The starting design is a 65-residue helical minibinder that lies across the strands of bacterial holo-[acyl-carrier-protein] synthase.

Target sequence: MIYGIGTDIVQISRIDTAFKRWGGRFLRRVFTEAEIEYCNTKAQRVSHLALRFAAKEAFAKALGLGFRNGISFRQIEVVHTHNGSPALKLHSKSKDFCEKHGIERNFLSLSDDGDYAIAMVVLEA

Starting binder sequence: QPFDLKKYPPDVQKQVRALGKSKLRKVVENMLLQVPGNPEAVKRVGDYLRDNPEEAKKWAELLKQ

The predicted pose of the binder on its target:
Amino acid sequence: MIYGIGTDIVQISRIDTAFKRWGGRFLRRVFTEAEIEYCNTKAQRVSHLALRFAAKEAFAKALGLGFRNGISFRQIEVVHTHNGSPALKLHSKSKDFCEKHGIERNFLSLSDDGDYAIAMVVLEA
Amino acid sequence: QPFDLKKYPPDVQKQVRALGKSKLRKVVENMLLQVPGNPEAVKRVGDYLRDNPEEAKKWAELLKQ
């Protein structure tokens, strides 16, 4: 059963503006330390941050809750499987919500082009 | 894995083609490659695209800039 589907598009330059304005406070509010460390290894750091932001937004839409009822950005971590594919690792209330509702699998697709990052999330129960 | 749209149901083909040559289409194609053994998932992706035309319209406008 498919619990939900979500998509999001993020303007990379808006992420860049937020980072320049707020610095590490922005990063630590939105991203896990593992995500920050991963993105810092990339030549196009801001593009990789924007992809993760879009993924978190798409997940929140797929749940149908947005960032309400204790669902937050750092609970929704973009990771890579052993074959290099992106996936979501859930923490805290986002993990608990998925377990309670029988959401057993998530699927993540990401792409960027120019100044935009795009994500799609499918949740399977 | 090469993506072959012709192997999917006709209604899914219609919705994916309507995305044109966009990054959204690439994202959707990559998603369909992850769920090919689940006919419900394939149908739900197609239905999602059909039922959310405002997202596609918003994104088309953003990509023109």

The binder's helix 2 runs along target residues Phe107 to Asp113, helix 3 covers target Met1 to Thr7, and helix 4 reaches target Ile9 and Tyr116. All structures and binding changes here are computed predictions, not measurements. Each candidate is made from and compared with the template, the best design so far. Residues belong to the binder unless marked as the target's.

## Candidate 1

Problem: With asparagine in place of Lys23 and leucine in place of Tyr48, is the binder predicted to become less sticky?

Solution: Yes, much less sticky in the prediction. Lys23 rests against target Asp113 and Ile118, while Tyr48 hydrogen-bonds to target Thr7. Both replacements are shorter, and leucine lacks a hydroxyl, but no reliable pose emerges to show which matters.

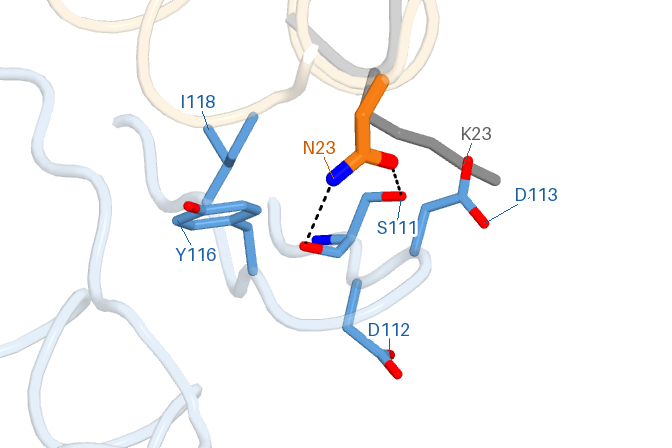
Asparagine (orange) in place of Lys23 (gray), with target Asp112, Asp113 and Ile118 (blue). These views use one predicted model apiece and draw its polar contacts as dashes; the description keeps to bonds found in a majority of the models.

## Candidate 2

Problem: How does predicted affinity change with glutamate in place of Gln34 and phenylalanine in place of Arg44?

Solution: Predicted affinity falls sharply. Gln34 and Arg44 hydrogen-bond to the target backbone at Leu108 and Ile2, respectively. Neither new side chain can donate such a bond, which may explain why the binder's placement becomes uncertain.

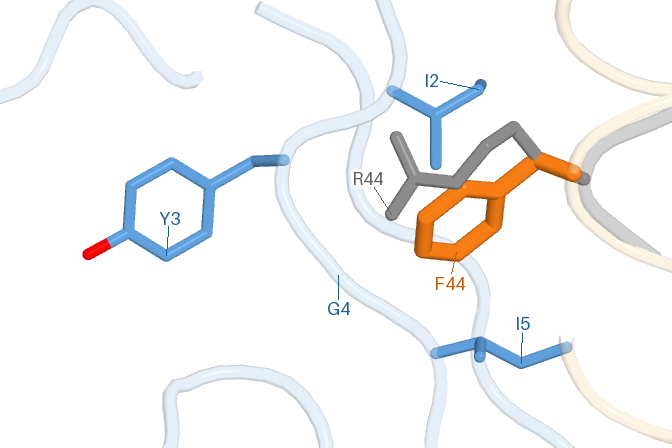
Phenylalanine in place of Arg44, with target Ile2 through Ile5.

## Candidate 3

Problem: Would histidine in place of Arg44 and methionine in place of Leu63 make modelled binding worse or better?

Solution: Modelled binding is worse. Histidine may fall short of the backbone at target Ile2, and methionine may fit target Tyr116 less well than leucine does. Without a dependable pose, both ideas remain conjecture.

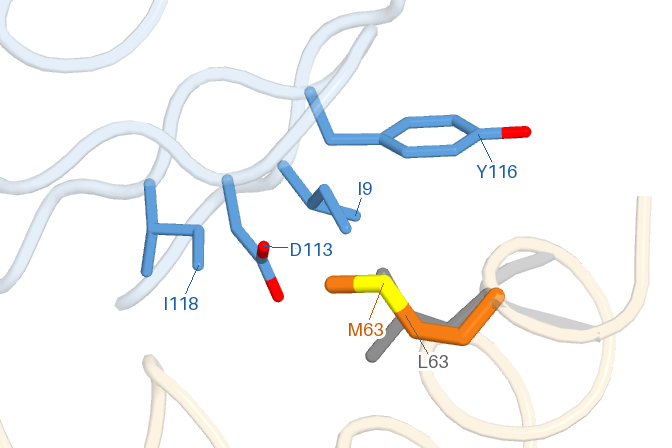
Methionine in place of Leu63, with target Asp113, Tyr116 and Ile118.

## Candidate 4

Problem: By your estimate, do lysine in place of Pro2 and alanine in place of Val27 strengthen, weaken or preserve predicted binding?

Solution: They greatly weaken predicted binding. Pro2 has no consistent target contact, whereas Val27 nestles among target Ser109, Ser111, Ile118 and Met120. Alanine could leave a gap there, though the new arrangement is unresolved and neither mutation is tested alone.

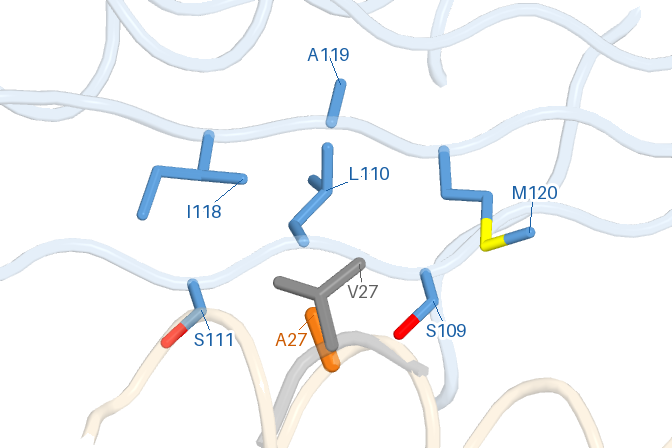
Alanine in place of Val27, with target Ser109, Ser111, Ile118 and Met120.

## Candidate 5

Problem: With isoleucine in place of Val35 and serine in place of Tyr48, is the binder expected to lose stickiness?

Solution: Yes, it is expected to be less sticky. Val35 touches target Phe107, and Tyr48 lies along target Ile5 to Thr7. Serine keeps a hydroxyl but probably lacks the reach to use it; the candidate cannot be placed reliably enough to check.

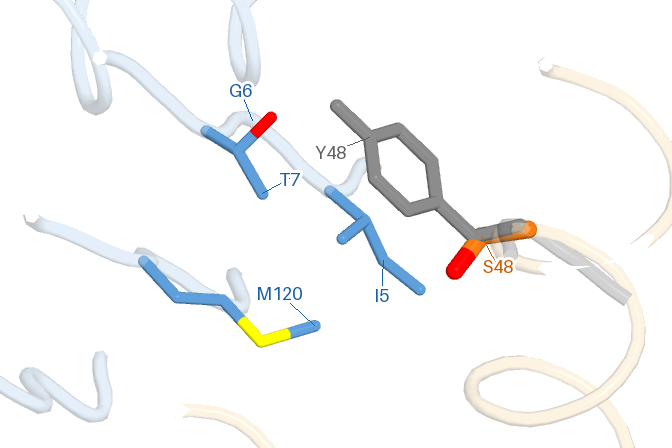
Serine in place of Tyr48, with target Ile5, Gly6 and Thr7.

## Candidate 6

Problem: What happens to predicted affinity with aspartate in place of Asn30 and isoleucine in place of Met31?

Solution: Predicted affinity rises, and both helix 2 mutations enter the template. Asn30 only grazes target Ser109, whereas Asp30 packs against it and forms a hydrogen bond, a natural pairing of carboxylate and serine. Ile31 keeps most of methionine's contacts, including hydrophobic target Phe107, Met120 and Val122. Nearby, Leu24 takes over from Val27 against target Ile118. Either mutation could supply the gain.

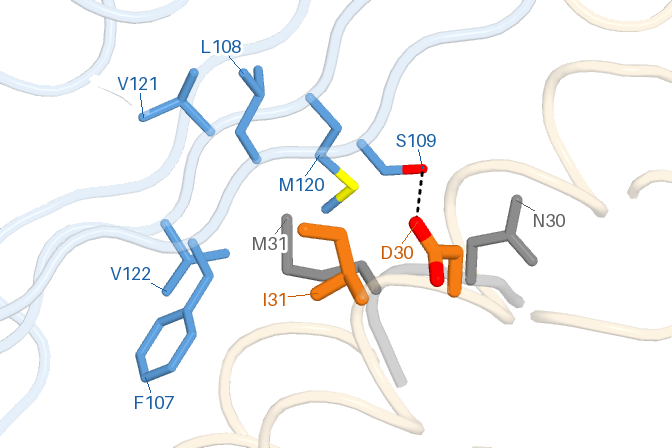
Aspartate in place of Asn30 and isoleucine in place of Met31, with target Phe107, Ser109 and Met120.

## Candidate 7

Problem: Would glutamine in place of Leu24, glutamate in place of Asp30 and aspartate in place of Glu40 make computed binding better or worse?

Solution: Computed binding is far worse, with no settled pose. Glutamine brings polarity to target Ile118, glutamate may overshoot target Ser109, and aspartate may miss the backbone of target Met1 and Ile2. These effects cannot be separated.

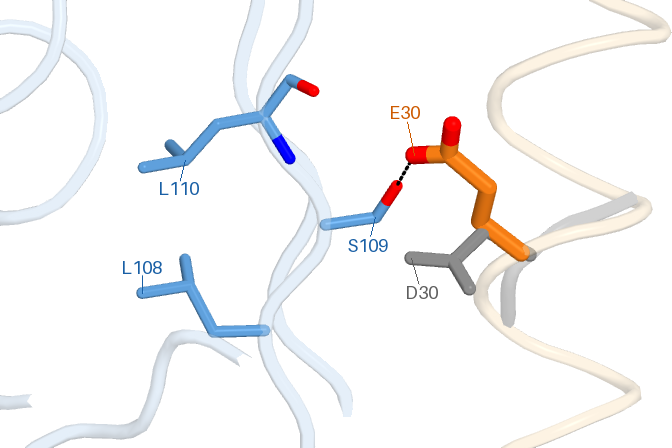
Glutamate in place of Asp30, with target Leu108, Ser109 and Leu110.

## Candidate 8

Problem: Do isoleucine in place of Lys23, aspartate in place of Glu40 and tyrosine in place of Val45 strengthen, weaken or preserve predicted binding?

Solution: They weaken it greatly, by this prediction. Isoleucine cannot mimic lysine's hydrogen bond to the backbone of target Asp112, aspartate shortens the reach toward target Met1, and tyrosine may crowd target Met120. The pose is too uncertain to distinguish these explanations.

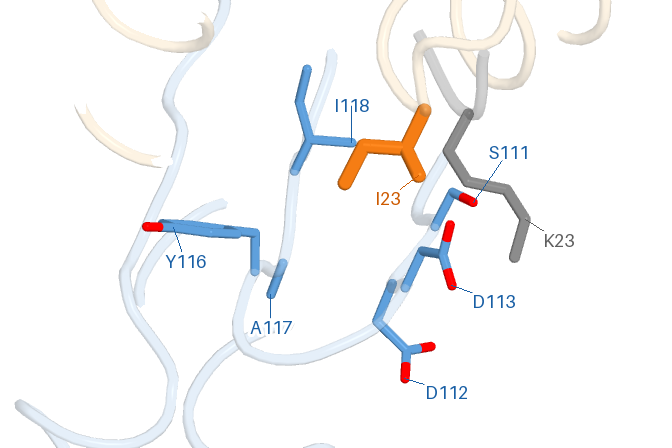
Isoleucine in place of Lys23, with target Asp112 and Asp113.

## Candidate 9

Problem: With only leucine in place of Tyr48, does the modelled binder become less sticky?

Solution: Yes, it is modelled as less sticky. Tyrosine packs against target Ile5 and hydrogen-bonds to both the backbone and side chain of target Thr7; leucine merely brushes these residues. A new salt bridge between Lys23 and target Asp113 apparently cannot make up for the missing ring and hydroxyl.

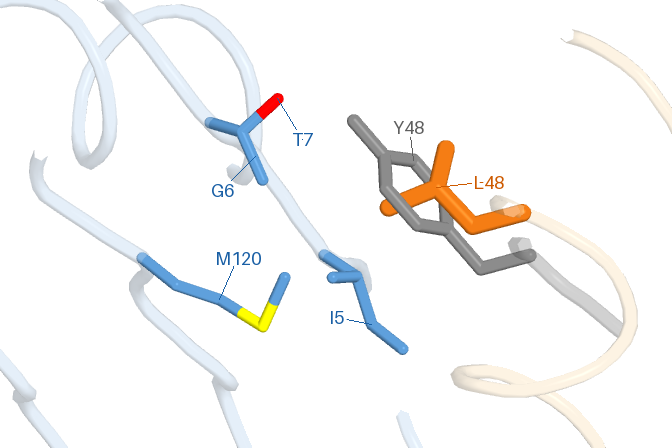
Leucine in place of Tyr48, with target Ile5, Thr7 and Met120.

## Candidate 10

Problem: How does predicted affinity respond to glutamine in place of Leu24, alanine in place of Asp30 and tyrosine in place of Trp59?

Solution: Predicted affinity drops steeply, leaving no trustworthy pose. Alanine cannot keep aspartate's hydrogen bond to target Ser109, glutamine is less hydrophobic beside target Ile118, and tyrosine offers less surface to target Thr7 through Ile9. Any of these could contribute.

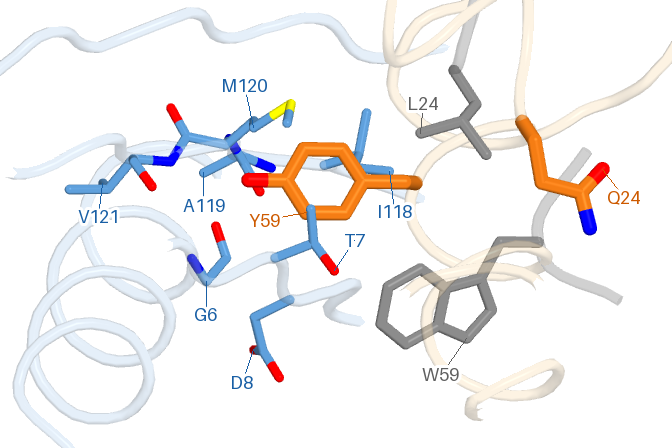
Tyrosine in place of Trp59 and glutamine in place of Leu24, overlaid on the template's pose, with target Thr7, Asp8 and Ile118.

## Candidate 11

Problem: Hypothetically, would tyrosine in place of Asp30 make predicted binding worse or better?

Solution: Predicted binding is much worse. The compact aspartate hydrogen-bonds to target Ser109, and a bulky ring probably cannot reproduce that geometry. Where this candidate sits is unclear.

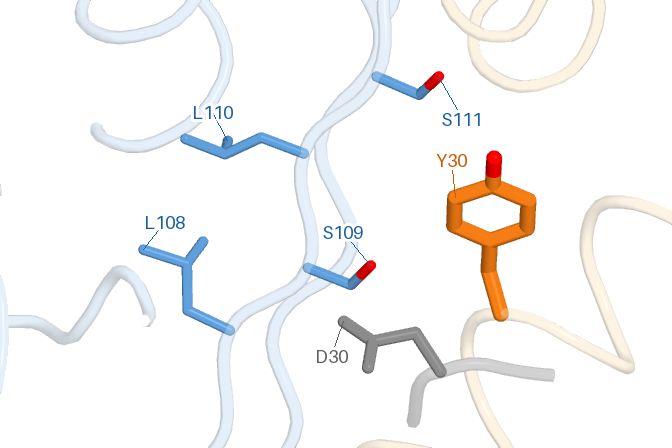
Tyrosine in place of Asp30, overlaid on the template's pose, with target Leu108 through Ser111.

## Candidate 12

Problem: Would you estimate that alanine in place of Gln34 strengthens, weakens or preserves computed binding?

Solution: It weakens computed binding severely. Gln34 leans on target Phe107 and hydrogen-bonds to the backbone of target Leu108. Alanine is short and nonpolar, so it plausibly removes an anchor, although its own contacts cannot be established.

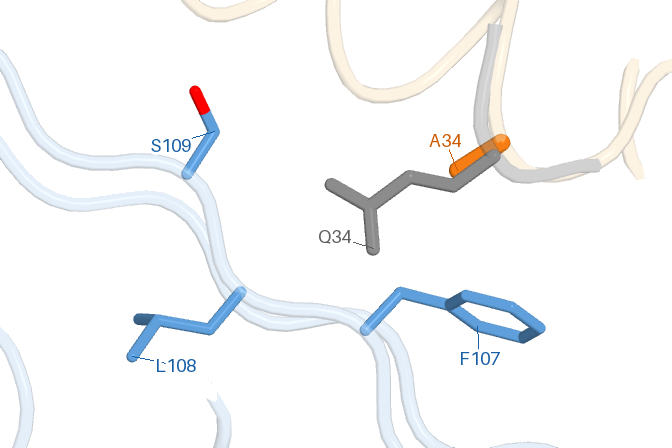
Alanine in place of Gln34, with target Phe107 and Leu108.

## Candidate 13

Problem: With lysine in place of Ile31, is the binder predicted to be less sticky?

Solution: Yes, far less sticky by prediction, and without a convincing pose. Ile31 sits against target Phe107, Met120 and Val122. Burying a charge on that greasy patch is probably costly.

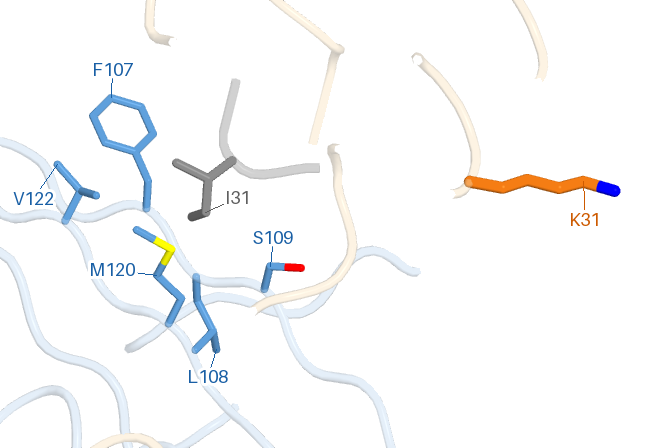
Lysine in place of Ile31, overlaid on the template's pose, with target Phe107, Met120 and Val122.

## Candidate 14

Problem: What change in predicted affinity results from phenylalanine in place of Ala56?

Solution: Predicted affinity rises greatly, and Phe56 joins the template. Ala56, on helix 4, makes no lasting target contact, but the larger ring reaches target Thr7, likely covering surface that alanine leaves open. Meanwhile, Tyr48 replaces Val45 against target Met120, and Glu40 loses its hydrogen bond to the backbone of target Ile2.

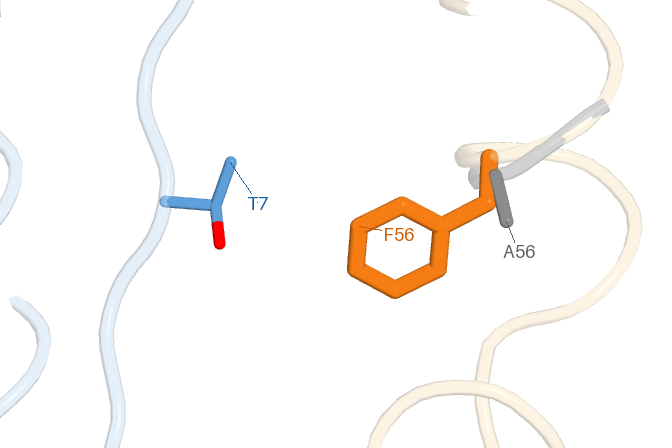
Phenylalanine in place of Ala56, with target Thr7.

## Candidate 15

Problem: Would tryptophan in place of Ile31 leave modelled binding better or worse?

Solution: Modelled binding is far worse. Tryptophan touches target Thr7 and Met120 but abandons target Phe107, Leu108, Ser109 and Val122. Lys23 also loses its hydrogen bond to target Asp112, and Leu24 leaves target Ile118. The ring seems too large for this site, so hydrophobicity alone appears insufficient.

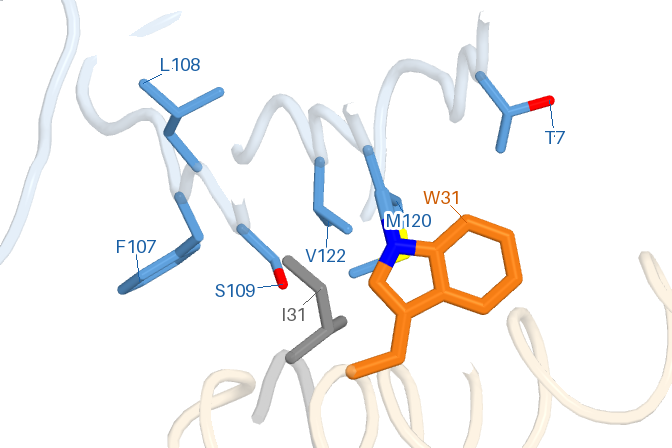
Tryptophan in place of Ile31, with target Thr7, Phe107 and Met120.

## Candidate 16

Problem: Do tyrosine in place of Leu24, glutamine in place of Phe56 and arginine in place of Lys64 strengthen, weaken or preserve predicted binding?

Solution: They roughly preserve predicted binding, and the template stays unchanged. Gln56 gives up the contact with target Thr7, while Tyr24 reaches that residue and retains target Ile118, so one ring may compensate for the other. Arg64, like lysine, only skims target Asp113.

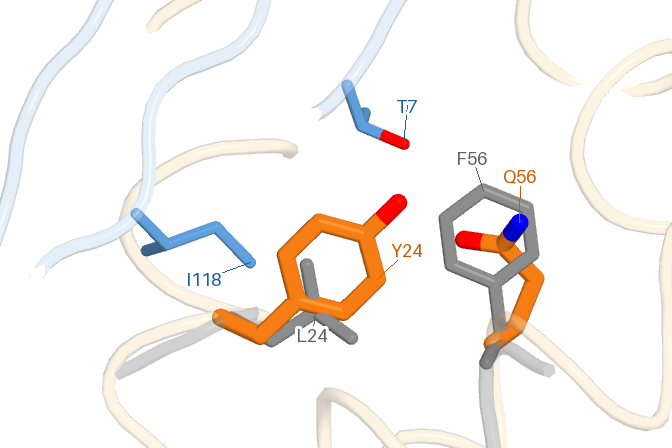
Tyrosine in place of Leu24 and glutamine in place of Phe56, with target Thr7 and Ile118.

## Candidate 17

Problem: With arginine in place of Ile31 and phenylalanine in place of Ala41, does predicted stickiness decrease?

Solution: Yes, predicted stickiness decreases greatly. Arginine would bring charge to the hydrophobic patch around target Met120, and phenylalanine may crowd target Ile2, which alanine already touches. No clear pose emerges, and neither mutation can be singled out.

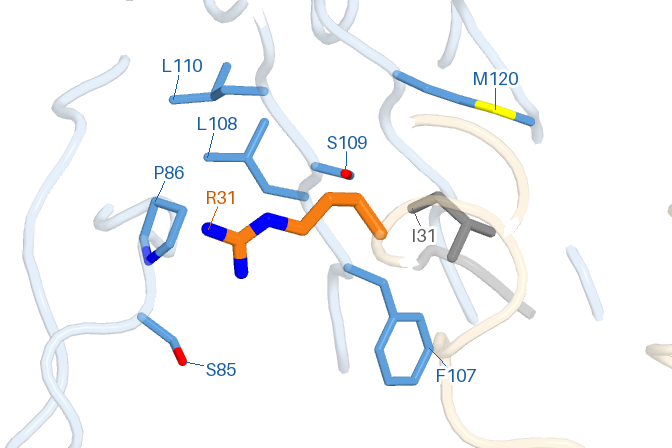
Arginine in place of Ile31, overlaid on the template's pose, with target Phe107, Ser109 and Met120.

## Candidate 18

Problem: How does predicted affinity change with threonine in place of Ser22, leucine in place of Lys26 and tyrosine in place of Glu40?

Solution: Predicted affinity rises, and all three mutations are kept. Thr22, in a loop, gains a glancing contact with target Asp113, position 26 still has no regular target partner, and Tyr40 rests on target Met1 as glutamate does. Elsewhere, Val27 regains target Ile118 and Leu63 meets target Asp113, while Lys23 loses target Ser111 and Leu62 loses target Ile9. These shifts do not clearly explain the gain.

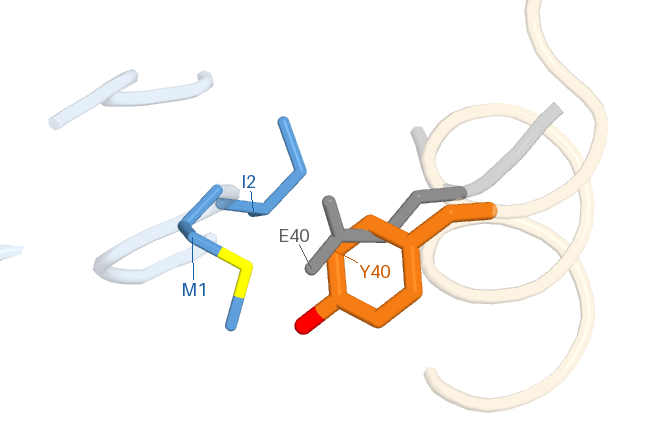
Tyrosine in place of Glu40, with target Met1 and Ile2.

## What the target favors

Candidate 18 is the best design overall, with far better predicted binding than the start. It carries the new residues Thr22, Leu26, Asp30, Ile31, Tyr40 and Phe56.

Final binder sequence: QPFDLKKYPPDVQKQVRALGKTKLRLVVEDILLQVPGNPYAVKRVGDYLRDNPEEFKKWAELLKQ

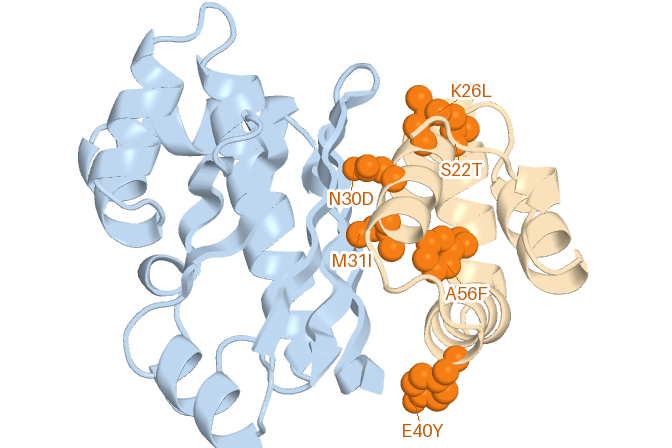
The final complex, with the target pale blue, the binder pale orange and side chains that differ from the start as orange spheres.

On helix 2, the predictions favor a medium-sized hydrophobic residue at position 31, facing target Phe107, Met120 and Val122. Hydrogen-bonding side chains flank it: glutamine at 34 for the backbone of target Leu108, and a compact partner such as aspartate at 30 for target Ser109.

Around target Thr7, they favor aromatic rings: tyrosine at 48 for packing and hydrogen bonds, and phenylalanine at 56, for which tyrosine at 24 may substitute. Keeping Lys23, Val27, Arg44 and Trp59 also looks prudent, though that evidence comes only from combined mutations. The predictions argue against positive charge or great bulk at 31, a large ring at 30, and trimming the side chains at 34 or 48.